# Fitting a minibinder to a MerR-type domain

A lone tryptophan stands out at this site, beside a target helix that carries small hydrophobic side chains along its middle and basic ones at its end. The target is an HTH MerR-type domain-containing protein from Methylomicrobium, and the sequence may be just one domain of it. Nothing here is measured: every structure and every effect on binding is predicted.

Target sequence: MIDSTKLRPSQVAVLIYAWLKRHRYDIDFKNDIAMLLAENRRIGRRSNVLKYGRIPYTKGLDGKAYYDWADIKMLIKDRLEPICKELERQRLEKAAKAAKGARLPYAT

Starting minibinder, 87 residues: SKSKKKLKMTKEELEKLIEEFLSNGGGDEDQDDFAEELIKKQGIEDEEDKQVLFEAMKKAFGQYFNDEISIDDLVILIYQLLEEFNE

The tryptophan is the target's W69, and the helix includes S10, Q11, V14, L15, Y17, A18, K21 and R22, with R8 and R24 in flanking loops. The binder meets this surface with its helices 3 and 4. All substitutions are in the binder, and each variant is made from and compared with the parent sequence, the best design up to that point.

## 1. L77E

L77, in helix 4, rests against the target's Q11, V14 and L15. In the presence of L77E, predicted binding appears diminished, so the parent stays. The glutamate hydrogen-bonds to Q11 but gives up V14 and L15, and the binder's D73 no longer packs against Q11. A polar bond is probably poor payment for uncovering a hydrophobic patch.

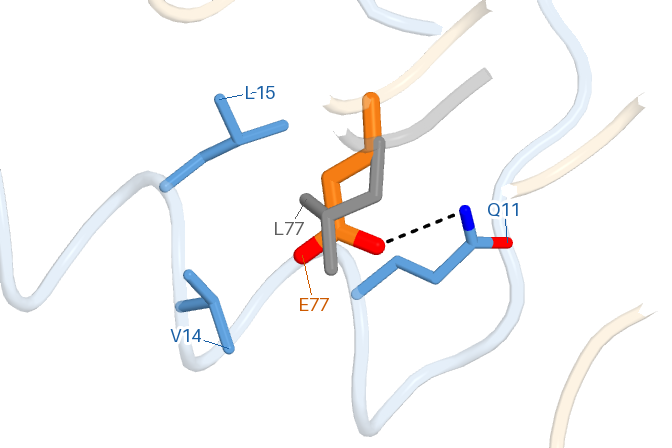
L77E beside the target's Q11, V14 and L15, with the old side chain gray, the new one orange and target residues blue. The close-ups each come from a single predicted structure, whose polar contacts are dashed; a bond that most other predictions lack is treated as absent in the text.

## 2. A56S + F85M

A56, in helix 3, only grazes the target's V14, Y17 and A18, while F85, in helix 4, leans on its A18 and R22. This variant is predicted to leave the binder less able to bind, and is dropped. Both new residues keep the old partners, so the contacts do not explain the loss.

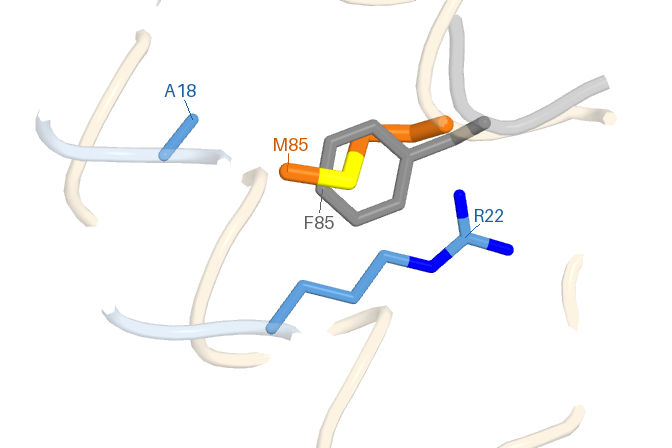
F85M with the target's A18 and R22.

## 3. E48V + D49N

E48 and D49, in helix 3, form salt bridges with the target's R24 and R22, respectively. The variant's affinity is estimated to be far lower than the parent's, and it is set aside. No reliable bound arrangement emerges. Removing neighboring negative charges opposite arginines may be too costly, although one substitution could account for most of the damage.

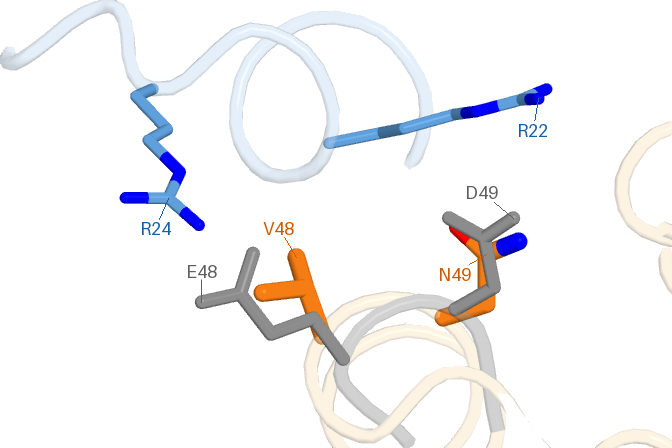
E48V and D49N with the target's R22 and R24.

## 4. L77I + F85M

L77 covers the target's Q11, V14 and L15, and F85 meets its A18 and R22. The computed effect of L77I + F85M is strongly detrimental, and the parent stands. The binder cannot be placed with confidence. Isoleucine branches closer to the backbone than leucine and may fit this patch badly, but it is not tested alone.

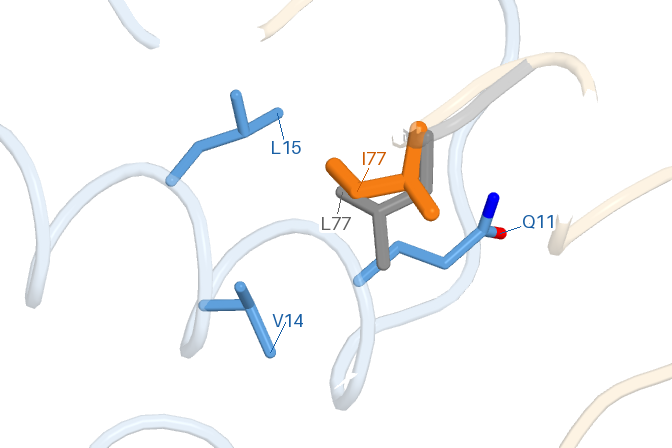
L77I overlaid on the parent's pose, with the target's Q11, V14 and L15.

## 5. I76G + F85L

I76, in helix 4, brushes the target's T5, K6, L7 and Q11, while F85 lies against its A18 and R22. I76G + F85L likely makes a looser binder in the model, and is not kept.

G76 has no lasting target contact. L85 touches R22 and bonds to it through the binder's backbone, but loses A18, and the binder's E55 gains a salt bridge with the target's K21. Reduced packing could explain the loss, as could glycine's tendency to destabilize helices.

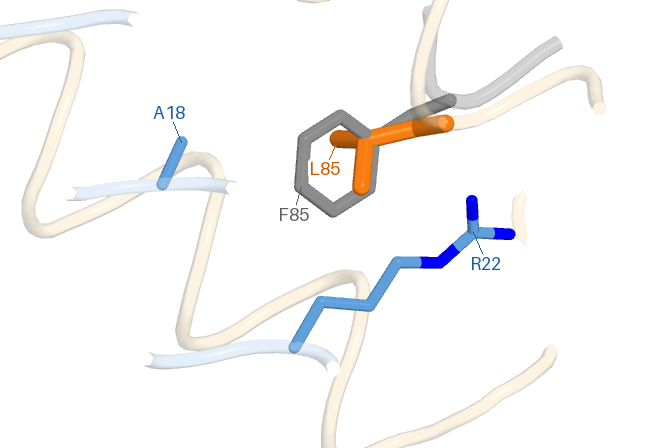
F85L with the target's A18 and R22.

## 6. D49E + L77F

D49 pairs with the target's R22, and L77 sits on its Q11, V14 and L15. In the presence of D49E + L77F, predicted binding appears greatly diminished, so neither is retained. The modelled complex is too uncertain to read. Each substitution preserves charge or hydrophobicity while adding size, suggesting that at least one position has little room to spare.

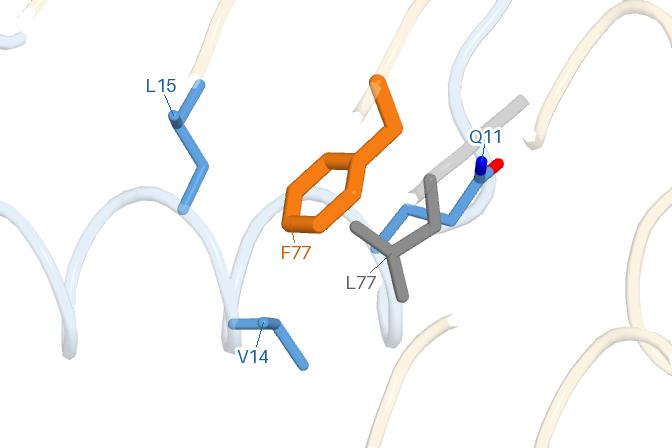
L77F with the target's Q11, V14 and L15.

## 7. V52I + F85Y

V52, in helix 3, nestles against the target's A18 and K21, and F85 touches its A18 and R22. This variant is thought, from the prediction, to be much less able to bind, and is discarded. It finds no dependable position on the target. An extra carbon and an extra hydroxyl may crowd the space around A18, though their effects cannot be separated.

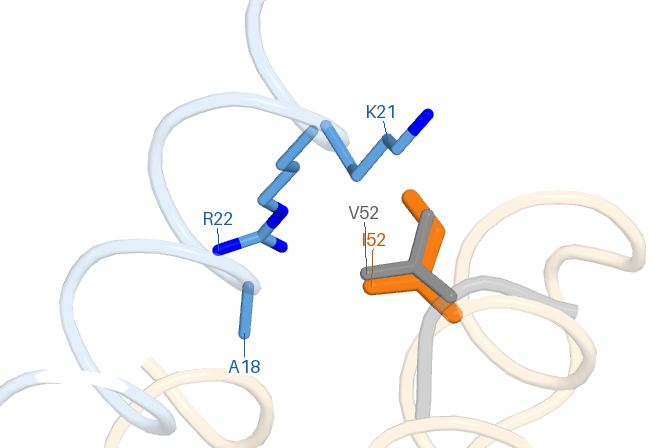
V52I with the target's A18, K21 and R22.

## 8. A56S

A56 lightly touches the target's V14, Y17 and A18, and here it changes alone. The A56S variant's affinity is estimated to be lower than the parent's, so alanine stays.

Serine makes the same faint contacts, while the binder's K59 loses its packing against V14. A hydroxyl may be unwelcome in these nonpolar surroundings, and serine also favors helices less than alanine does. This substitution could account for the loss in variant 2.

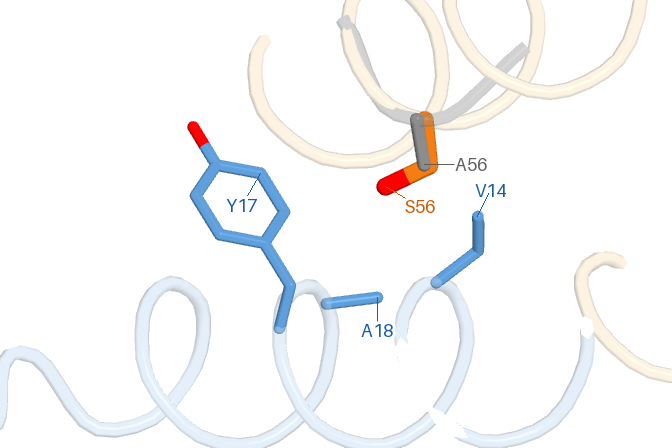
A56S with the target's V14, Y17 and A18.

## 9. K59Y + D73E

K59, in helix 3, lies across the target's V14 and Y17. D73, in helix 4, touches the target's Q11 and hydrogen-bonds to it through the binder's backbone. The predicted effect of K59Y + D73E is favorable, and this variant becomes the parent sequence.

Y59 keeps V14 and Y17 and reaches the target's K30, while E73 keeps Q11 and adds the target's R8. An uncharged side chain may cover the hydrophobic surface better, and a longer acid may reach the arginine more easily. The gain belongs to the pair.

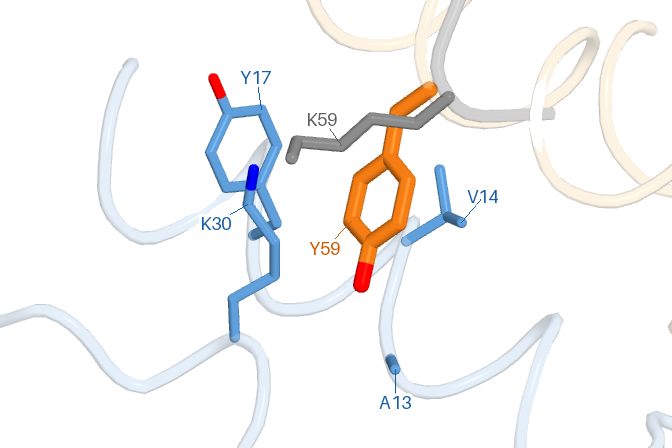
K59Y with the target's A13, V14, Y17 and K30.

## 10. V52Q + A56L

In the new parent, V52 contacts the target's A18, K21 and R22, and A56 skims its V14, Y17 and A18. V52Q + A56L is predicted to make a far looser binder, and is rejected. No trustworthy complex results. Both side chains grow where helix 3 approaches the target closely, so they may push the helices apart.

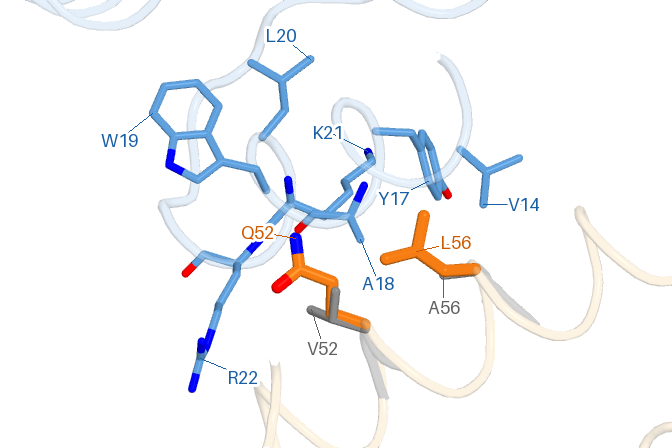
V52Q and A56L overlaid on the parent's pose, with target residues including V14, Y17, A18, K21 and R22.

## 11. E48Y

E48 lies against the target's R24 and forms a salt bridge with it. In the presence of E48Y, predicted binding appears enhanced, and the substitution joins the parent sequence.

Tyrosine spreads over the target's K21, R22 and R24 and hydrogen-bonds to the backbone of K21. Lysine and arginine have long hydrocarbon stems that a ring can rest on, which plausibly outweighs an exposed salt bridge. The charge at position 48 is thus dispensable, which casts suspicion on D49N in variant 3 without clearing E48V.

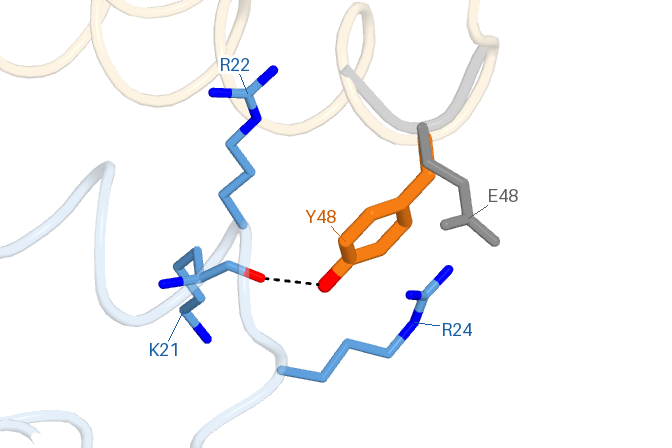
E48Y with the target's K21, R22 and R24.

## 12. N24K + Y48H

The binder's N24, in helix 1, has no persistent target contact. Y48 rests on the target's K21, R22 and R24 and bonds to the K21 backbone. This variant is predicted to leave the binder better able to bind, and both substitutions are carried forward.

H48 packs against R22 and R24 and hydrogen-bonds to the backbones of both K21 and R22. Its compact polar ring may suit this helix end. The binder's K24 stays out of the interface, but an indirect contribution cannot be excluded.

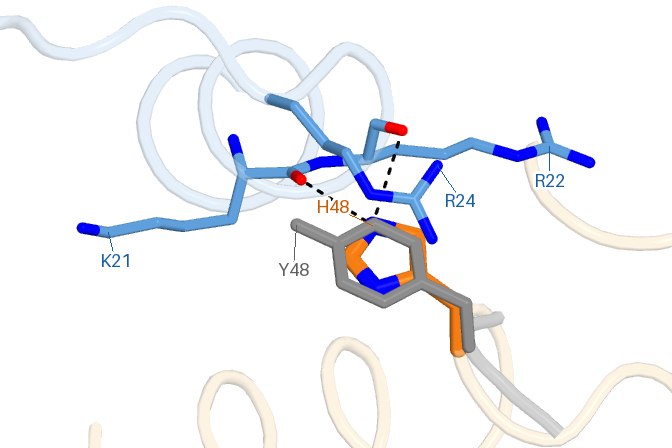
Y48H with the target's K21, R22 and R24.

## 13. D32N + F85M

D32, in helix 2, makes no regular contact with the target, while F85 meets the target's A18 and R22. The variant's affinity is estimated to be close to the parent's, and the parent is kept.

N32 also stays clear. M85 loses A18 but touches R22 and bonds to it through the binder's backbone. Methionine seems tolerable in this setting, which points toward L77I as the larger problem in variant 4.

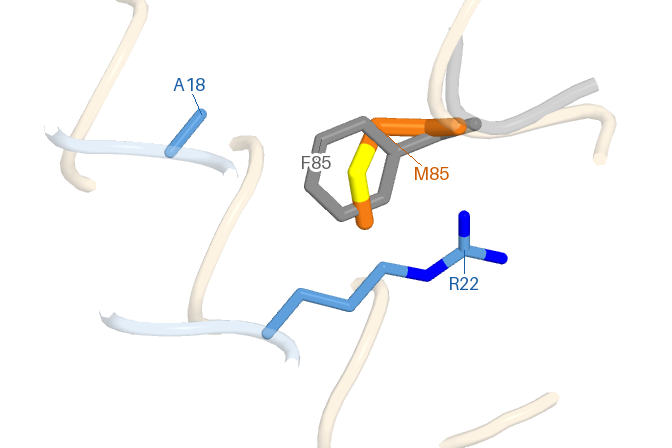
F85M with the target's A18 and R22.

## 14. E84I

E84, in helix 4, packs against the target's W69 and hydrogen-bonds to it, while its backbone bonds to the target's R22. The computed effect of E84I is strongly detrimental, so glutamate remains.

I84 touches the target's L15 and W69 and keeps the backbone bond, but cannot accept a hydrogen bond from the tryptophan. The binder's D49 and E87 gain packing against R22, and its I76 against the target's T5. However, the binder's Y59 loses the target's Y17, and its E73 loses both packing and a salt bridge with the target's R8. The bond to W69 may help align the whole interface.

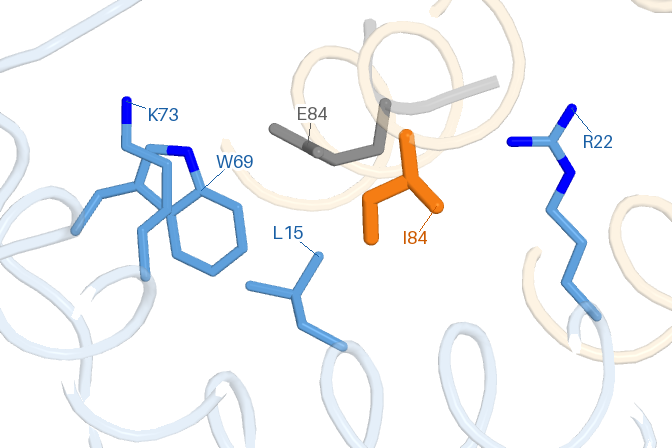
E84I with the target's L15, R22, W69 and K73.

## 15. E68D + E84I

E68, in a binder loop, bonds through its backbone to the target's R8, and E84 engages the target's W69 and R22. E68D + E84I likely makes a much looser binder according to the model, and the parent is unchanged.

D68 loses steady contact, and I84 again touches L15 and W69 without the hydrogen bond to the tryptophan. The binder's H48 loses its bond to R22, its V52 slips off that arginine, and its Y59 leaves the target's Y17. E84I alone already causes a large predicted loss, so the effect of E68D is unclear.

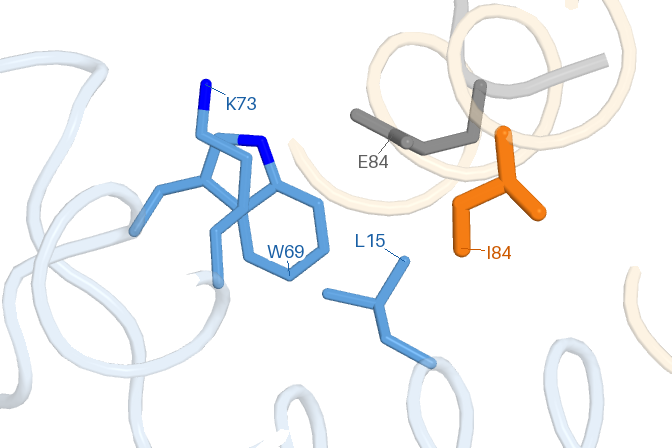
E84I with the target's L15, W69 and K73.

## 16. Y59L

Y59 covers the target's V14 and Y17. In the presence of Y59L, predicted binding appears essentially unaffected, and tyrosine is retained. Leucine touches the same residues, suggesting that hydrophobic cover matters more here than a ring or a hydroxyl.

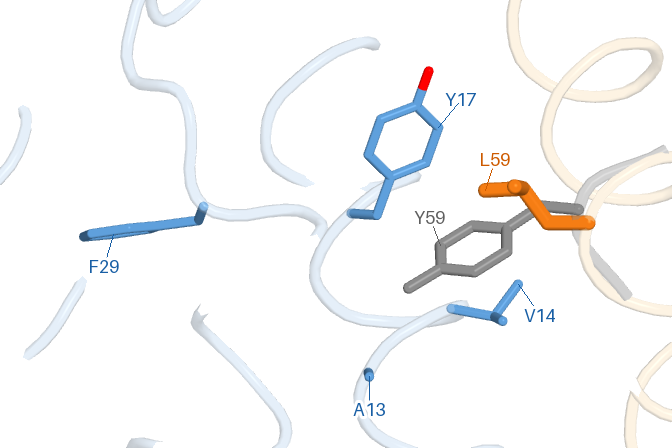
Y59L with the target's A13, V14, Y17 and F29.

## What this target wants from a binder

The best design overall is variant 12, which differs from the start by N24K + E48H + K59Y + D73E. It is predicted to bind far better, with a confidently modelled interface.

Final sequence: SKSKKKLKMTKEELEKLIEEFLSKGGGDEDQDDFAEELIKKQGIEDEHDKQVLFEAMKYAFGQYFNDEISIDELVILIYQLLEEFNE

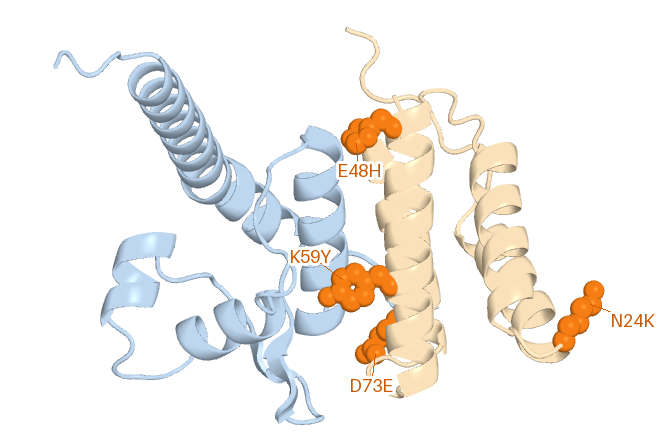
The whole final complex, with the target pale blue, the binder pale orange and side chains that differ from the start as orange spheres.

The predictions favor a closely fitted hydrophobic center. The binder's L77 covers the target's V14 and L15, with L81 also on L15, and V52 and A56 stay small opposite the target's A18. Binder position 59 takes tyrosine or leucine against the target's V14 and Y17. Position 85 suits phenylalanine and appears to tolerate methionine.

Around that center, they favor well-placed polar groups. The binder's E84 hydrogen-bonds to the target's W69, with Q80 packed alongside. Binder position 48 prefers a hydrogen-bonding ring at the target's K21, R22 and R24, with histidine in the best design. The binder's D49 and E87 form salt bridges with R22. At the other end, its E73 pairs with the target's R8, and its Q63 bonds to the backbone of the target's S10.

The clearest things to avoid, each tested alone, are glutamate at 77, serine at 56 and isoleucine at 84. Larger residues at 52 and 56, other hydrophobic shapes at 77 and changes to D49 also look risky in the predictions, though that evidence comes only from paired substitutions.